User: The target is a DUF1059 domain-containing protein.

Target sequence: MKSMTCKQLGGACDFEFQADTFEEIAELSKQHGMEMYQQQEPAHLDAMAKMQELMKDPAAMQVWYNNKKREFDES

Starting nanobody, numbered sequentially along the chain: QVQLQESGGGLVQAGSSLRLACAATGSTDGIKRMGWYRQAPGKQRGMVAIISDGGNANYADSVKGRFTISRDNAKNTVYLQMNSLKPEDTATYYCHAIQILSNRTSMRLNSYWGQGTQVTVSS

The two are predicted to dock like this:
């Protein structure tokens, strides 16, 4: 069982996700992000806009993903 | 901890039906998704059918129209109705469950697997 925070994954807060794989961490992070979007929480909306810009470039998205998976693996 | 117990496997002729069941016991609060995966010799384990606690189901293309997954939330049990079975459906079938536990500051995802039940379909 490893953990990462919302901020570590490009979000805006210290909310913690706990799972055995990075893919499961990412699933929890997506669920949390949808809840913050439904609440229109401003810091998360800002973080989402920055992440959407990153994801327009597939190479940049892959680098981001690989870096976060490495952070998970080394934690 | 959650324990998963599969039942209902066996040897059948092509064209027959089988119904698998998987009961979850133990600390079952927060089970959000259950489902069935299968693994044939020499192949990787693959998704067959999954169902959420809200009843939304997803199927592998190879089983659509033949297999139906259902869930009894009160019993924490999922069923896989397998109709029109083919030799290609021969595999070990594994039950899987995803549990998500939340509090004010965190979420934890736990993944559980059953021991597997053999389904063999003869021509």
């Amino acid at each position: 069982m490893k953990s990462m925070t919302c901020k570590q994954l490009g979000g805006a807060c210290d909310f913690e996700f706990q799972a055995d794989t990075f893919e499961e961490i990412a699933e929890l992070s997506k669920q949390h992000g949808m809840e913050m979007y439904q609440q229109q929480e401003p810091a998360h909306l800002d973080a989402m806009a920055k992440m959407q810009e990153l994801m327009k470039d597939p190479a940049a998205m892959q680098v981001w993903y690989n870096n976060k998976k490495r952070e998970f693996d080394e934690s | 901890q959650v324990q998963l117990q599969e039942s209902g496997g066996g040897l059948v002729q092509a064209g027959s039906s089988l119904r698998l069941a998987c009961a979850a016991t133990g600390s079952t609060d927060g089970i959000k998704r259950m489902g069935w995966y299968r693994q044939a010799p020499g192949k990787q384990r693959g998704m067959v059918a999954i169902i959420s606690d809200g009843g939304n189901a997803n199927y592998a293309d190879s089983v659509k129209g033949r297999f139906t997954i259902s869930r009894d939330n009160a019993k924490n049990t999922v069923y896989l109705q397998m109709n029109s079975l083919k030799p290609e459906d021969t595999a070990t079938y594994y039950c899987h469950a995803i549990q998500i536990l939340s509090n004010r500051t965190s979420m934890r995802l736990n993944s559980y697997w059953g021991q597997g039940t053999q389904v063999t379909v003869s021509s």

Model: Every structure and outcome here is a computed prediction, and none comes from a binding measurement.

User: The first step makes S106D and S111A in the binder's CDR3. S106 rests against target E16, and S111 grazes target E24. What happens?

Model: Predicted binding is much weaker, and the variant has no reliable placement on the target. An aspartate beside E16 may cause charge repulsion, though the replacements cannot be judged separately.

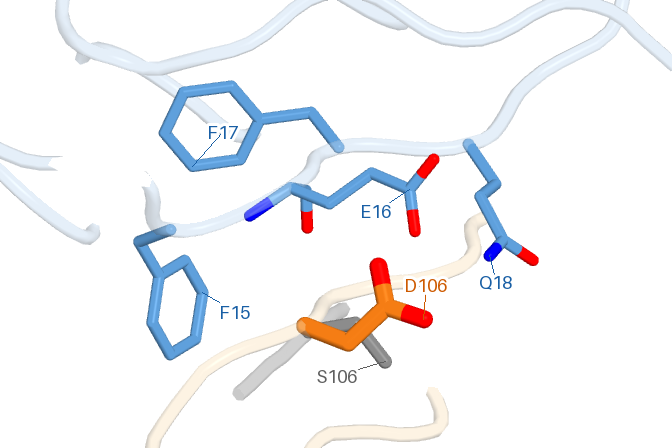
S106D overlaid on the earlier pose near target F15, E16, F17 and Q18, with the old side chain gray, the new one orange and target residues blue. In every panel, a dashed line is a polar contact in that particular model; the text follows the consensus of the predictions, so the two can differ.

User: What about L109W alone? In CDR3, L109 touches target E24 and L28, and its backbone hydrogen-bonds to that of Q18.

Model: It greatly weakens predicted binding, leaving no trustworthy model of the complex. Tryptophan's double ring may be too bulky for the space between the target's strand and helix.

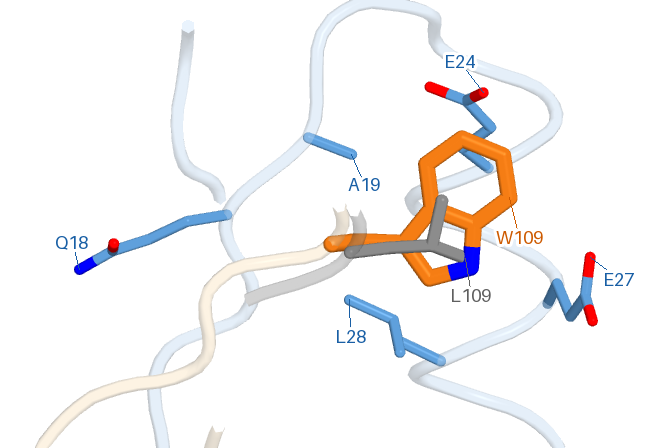
L109W superimposed on the earlier pose, with target Q18, A19, E24, E27 and L28.

User: Suppose that leucine changes through L109R, together with R108H. Binder R108 contacts target M1 and hydrogen-bonds to Q18.

Model: The pair gives far weaker predicted binding and an uncertain pose. Placing a charge against the nonpolar target L28 is plausibly costly, although R108H could contribute.

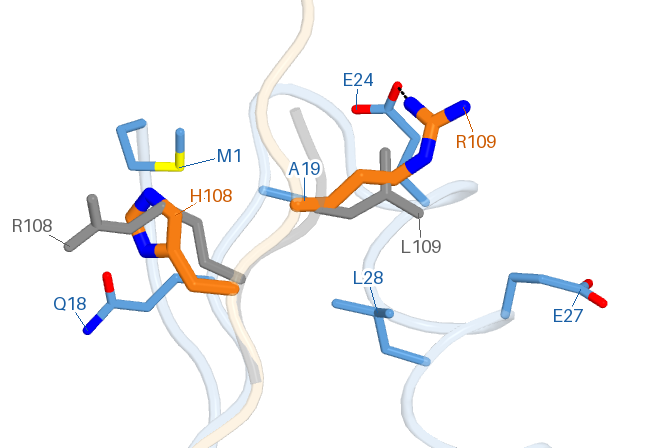
L109R and R108H beside target M1, Q18, A19, E24, E27 and L28.

User: How do S52D and R104S fare? S52 in CDR2 has no consistent target contact, while R104 in CDR3 only brushes target F15.

Model: Binding is predicted to be much weaker, with no dependable pose. Such marginal contacts do not explain so large a loss.

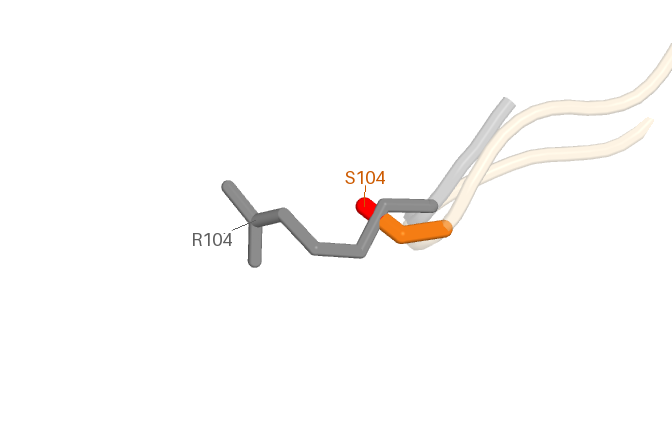
R104S, with no target residue near enough to draw.

User: And I100L? This CDR3 isoleucine leans on target L28.

Model: Predicted binding becomes far weaker, and the binder's placement is unclear. Leucine matches isoleucine in size and is similarly hydrophobic, so side-chain shape may matter here.

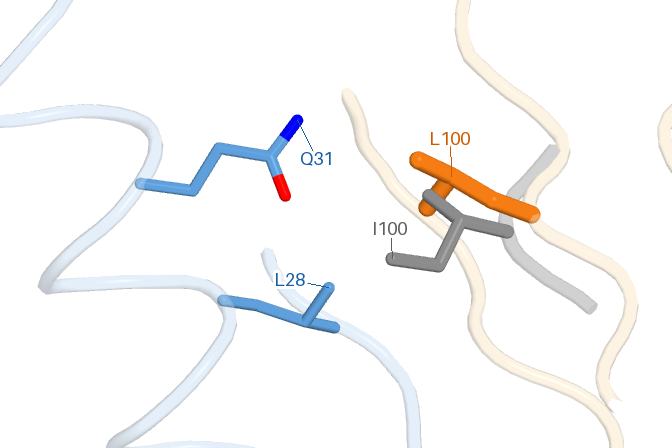
I100L near target L28 and Q31.

User: Next come S106T and S111N, at the serines that lie against target E16 and skim E24, respectively.

Model: Predicted binding is stronger, and this design replaces the start as the incumbent. T106 touches target Q18 as well as E16, and N111 hydrogen-bonds to E24. Threonine's branched side chain may suit an extended strand, while asparagine reaches farther than serine. Either could account for the gain.

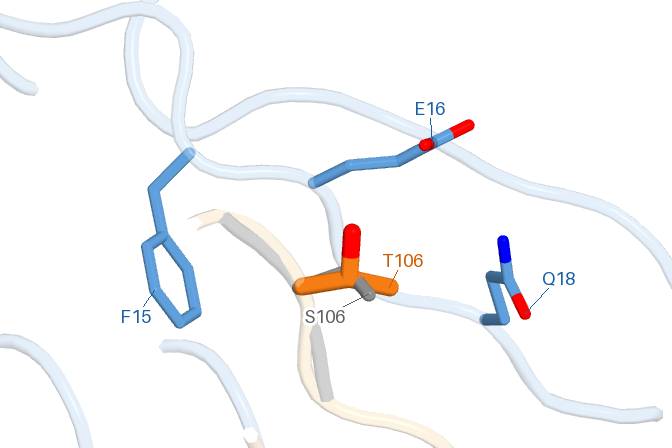
S106T with target F15, E16 and Q18.

User: What follows from T106V, L109I and N111G? T106 contacts target E16 and Q18, L109 meets Q18, E24 and L28, and N111 hydrogen-bonds to E24.

Model: Much weaker predicted binding. V106 and I109 preserve the earlier contacts, and I109 adds target A19, but G111 hardly reaches E24. The lost hydrogen bond and glycine's flexibility may be responsible, though the other replacements cannot be cleared.

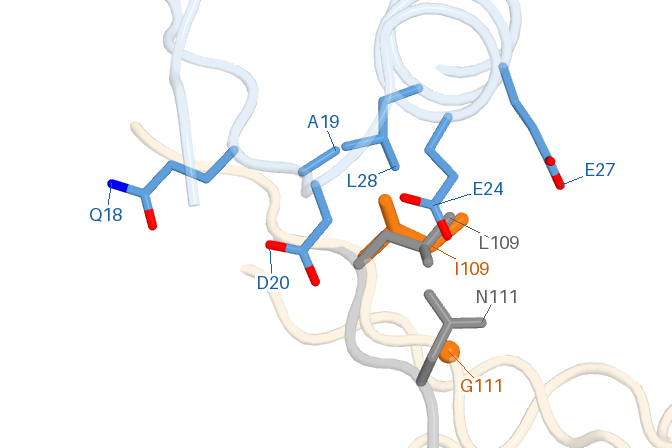
L109I and N111G among target Q18, A19, D20, E24, E27 and L28.

User: Consider T106V, M107L and R108D. In CDR3, M107 nestles against target F15, L28 and Q31 and pairs its backbone with E16 and Q18. T106 touches E16 and Q18, and R108 touches M1 and Q18.

Model: This variant is predicted to bind far more weakly, and no convincing pose emerges. Leucine may lack methionine's flexible reach, and aspartate brings negative charge toward an acidic target. Neither effect is isolated.

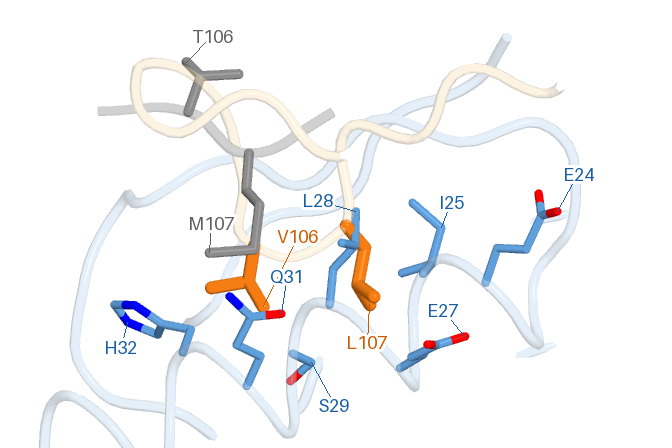
M107L and T106V laid over the earlier pose, with target E24, I25, E27, L28, S29, Q31 and H32.

User: What about I100S, R108V and N110R, all in CDR3? I100 contacts target L28, R108 lies against M1 and Q18, and N110 grazes M1.

Model: Together they make predicted binding much weaker. S100 scarcely meets L28, V108 retains only Q18, and binder R33 loses its salt bridge to target E27. R110 settles against M1 and binder M107 gains target F17 and H32, but these additions apparently cannot make up for the losses.

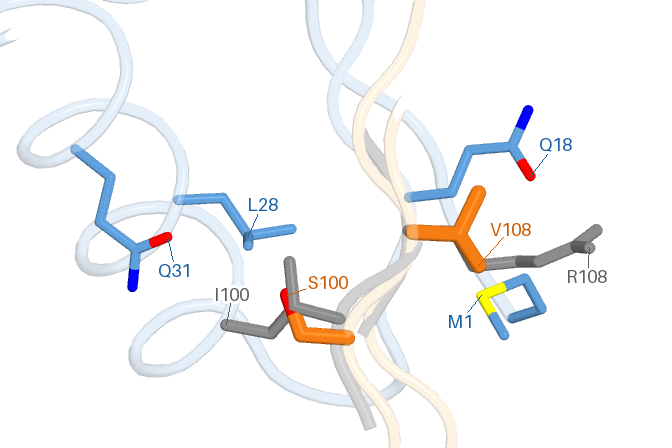
R108V and I100S with target M1, Q18, L28 and Q31.

User: Another step combines R33T and R108F. R33 in CDR1 forms that salt bridge with target E27, and R108 contacts M1 and Q18.

Model: Predicted binding weakens sharply, with no reliable arrangement of the complex. Threonine cannot supply the charge pairing, which is a plausible cause, but F108 may also play a part.

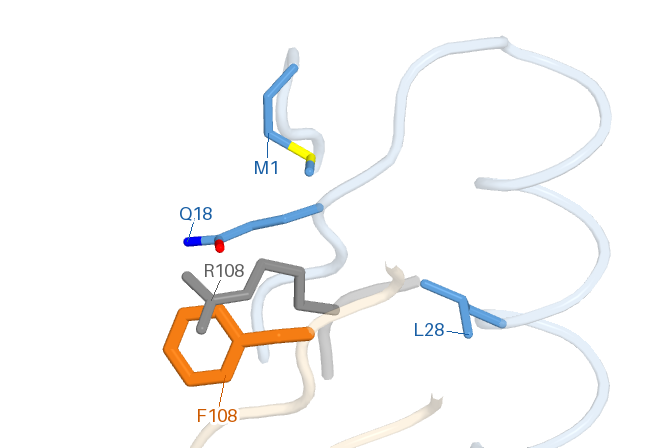
R108F placed on the earlier pose near target M1, Q18 and L28.

User: And I100E with M107F? Both existing residues touch target L28, and M107 also meets F15, Q31 and the strand backbone.

Model: The result is far weaker predicted binding and an unresolved pose. Glutamate is probably a poor partner for L28, and a rigid ring may not fit where methionine bends.

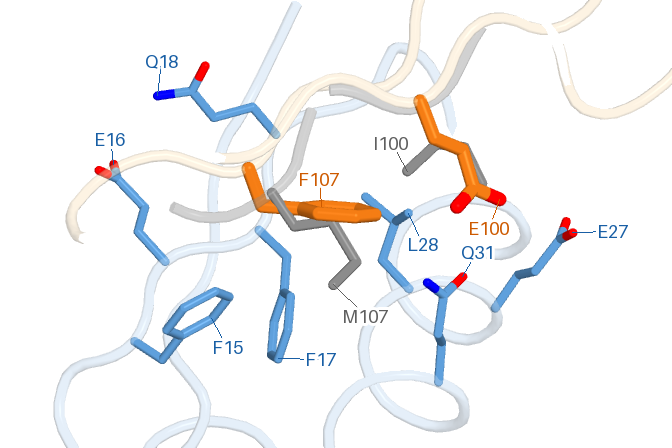
M107F and I100E overlaid on the earlier pose, with target F15, E16, F17, Q18, E27, L28 and Q31.

User: What do I100F, T106S and L109F do? I100 touches target L28, T106 touches E16 and Q18, and L109 contacts Q18, E24 and L28.

Model: They strengthen predicted binding, and all three join N111 in the new incumbent. F100 spans target L28 and Q31. F109 keeps the backbone bond to Q18 and covers A19, E24, E27 and L28, while S106 gives up its Q18 contact. The rings probably cover the helix more fully, though no single replacement can be credited.

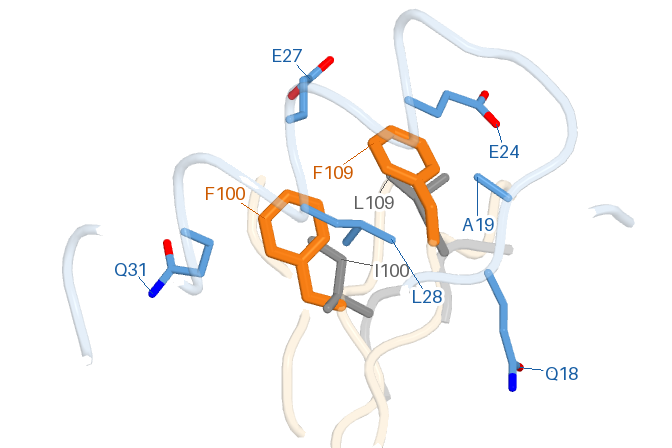
L109F and I100F beside target Q18, A19, E24, E27, L28 and Q31.

User: What if F109K replaces the ring lying across target A19, E24, E27 and L28?

Model: Predicted binding is much weaker. K109 forms salt bridges with E24 and E27 and still meets Q18 and L28, but no longer packs against A19 or E27. Binder R33 loses its bridge to E27, and F100 loses Q31. The new charge pairs seem a poor trade for aromatic packing, and lysine may compete with R33.

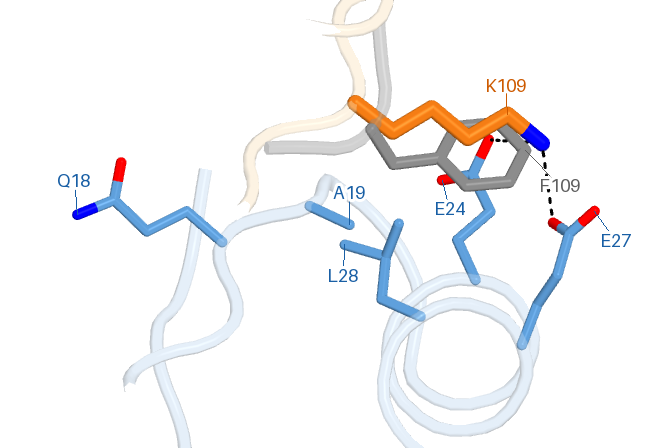
F109K with target Q18, A19, E24, E27 and L28.

User: How about N111K, where the asparagine hydrogen-bonds to target E24?

Model: Binding is predicted to be stronger, so K111 enters the incumbent. It lies along E24 and forms salt bridges with target D20 and E24, while K32 in the binder's CDR1 gains a hydrogen bond to Q31. Here lysine probably reaches an acidic patch without sacrificing hydrophobic packing.

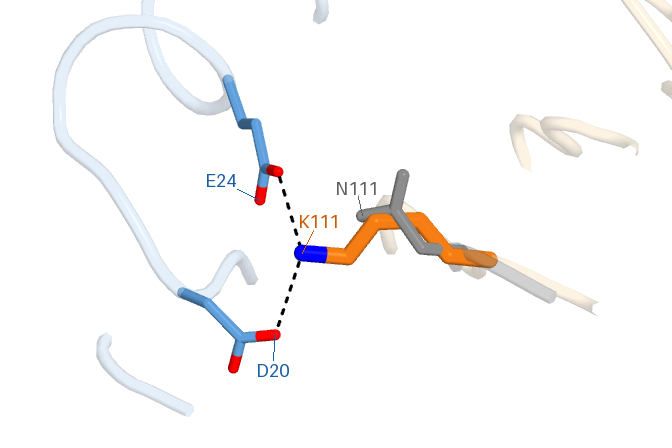
N111K near target D20 and E24.

User: Take F100I, T105R and K111N together. F100 touches target L28 and Q31, T105 in CDR3 pairs its backbone with E16, and K111 bridges D20 and E24.

Model: This gives weaker predicted binding. R105 keeps the backbone bond, but I100 reaches only L28 and N111 just hydrogen-bonds to E24. Binder K32 loses Q31, and R33 and F109 lose E27, although M107 gains target F17. Undoing the ring and the lysine likely loosens the hold on the helix.

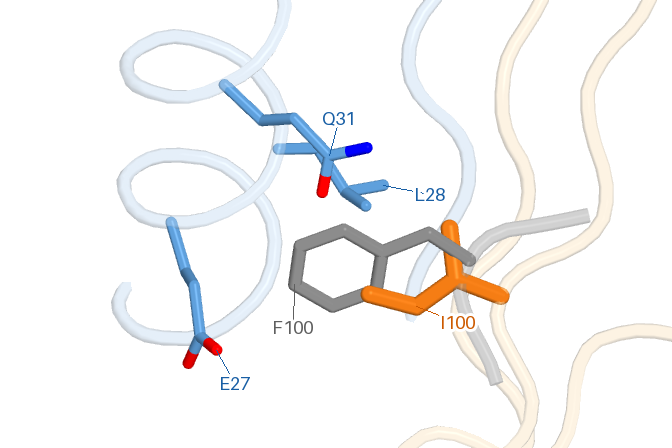
F100I beside target E27, L28 and Q31.

User: What happens with S106N, R108K and F109Y? S106 contacts target E16, R108 contacts M1 and Q18, and F109 meets Q18, A19, E24, E27 and L28.

Model: Predicted binding is essentially unchanged, and the incumbent stays. N106 still touches E16, K108 retains only Q18, and Y109 keeps the ring's contacts while adding a hydrogen bond to E27. Tyrosine appears to be tolerated, though small gains and losses may cancel.

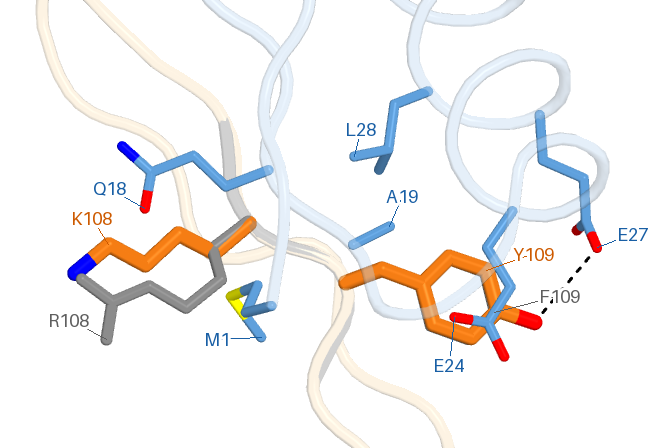
F109Y and R108K with target M1, Q18, A19, E24, E27 and L28.

User: And R33T with F100I? R33 pairs with target E27, and F100 rests on L28 and Q31.

Model: Predicted binding falls a long way. T33 makes no lasting target contact, and I100 touches only L28. Binder K32 loses Q31 and F109 loses E27, while M107 picks up F17. Removing both the salt bridge and the ring probably undermines contact with the helix, but their shares are unknown.

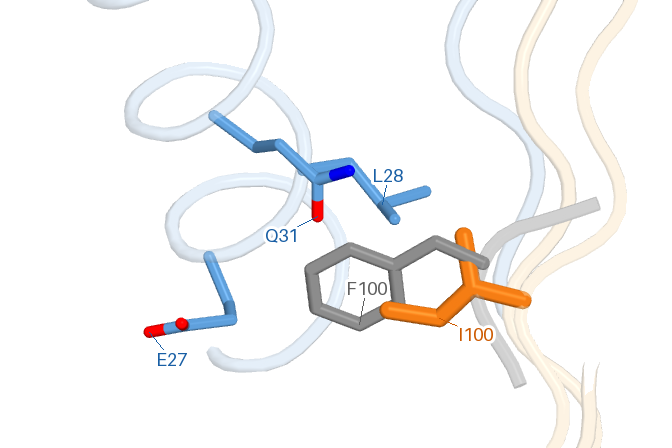
F100I shown with target E27, L28 and Q31.

User: Which design is best overall?

Model: It is the incumbent from the N111K step, with much stronger predicted binding than the start. Relative to the starting nanobody it carries I100F, L109F and S111K, with position 106 back at serine.

Final sequence: QVQLQESGGGLVQAGSSLRLACAATGSTDGIKRMGWYRQAPGKQRGMVAIISDGGNANYADSVKGRFTISRDNAKNTVYLQMNSLKPEDTATYYCHAIQFLSNRTSMRFNKYWGQGTQVTVSS

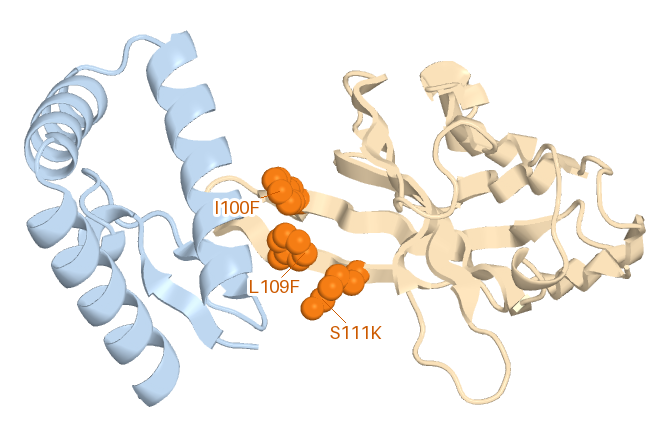
The whole final complex, with the target pale blue, the binder pale orange and side chains that differ from the start as orange spheres.

User: What does this target want from a binder?

Model: The predictions favor a CDR3 that runs along the target's strand, with the backbones of binder 105, 107 and 109 bonding to target E16 and Q18. Hydrophobic side chains then gather around target L28 on the neighboring helix: phenylalanine at 100, methionine at 107, and phenylalanine or perhaps tyrosine at 109.

Around that core they favor positive charge, with binder K111 meeting target D20 and E24, R33 meeting E27, and K32 hydrogen-bonding to Q31. The case for keeping R33 and M107 is less direct, since they change only alongside other residues. Serine, threonine or asparagine appears acceptable at binder 106, as does arginine or lysine at 108.

The predictions argue against tryptophan or lysine at 109 and leucine at 100. Combined replacements also caution against serine or glutamate at 100, glycine at 111, and aspartate at 106 or 108. Salt bridges appear to help at the rim of this interface, provided they leave the packing at its center intact.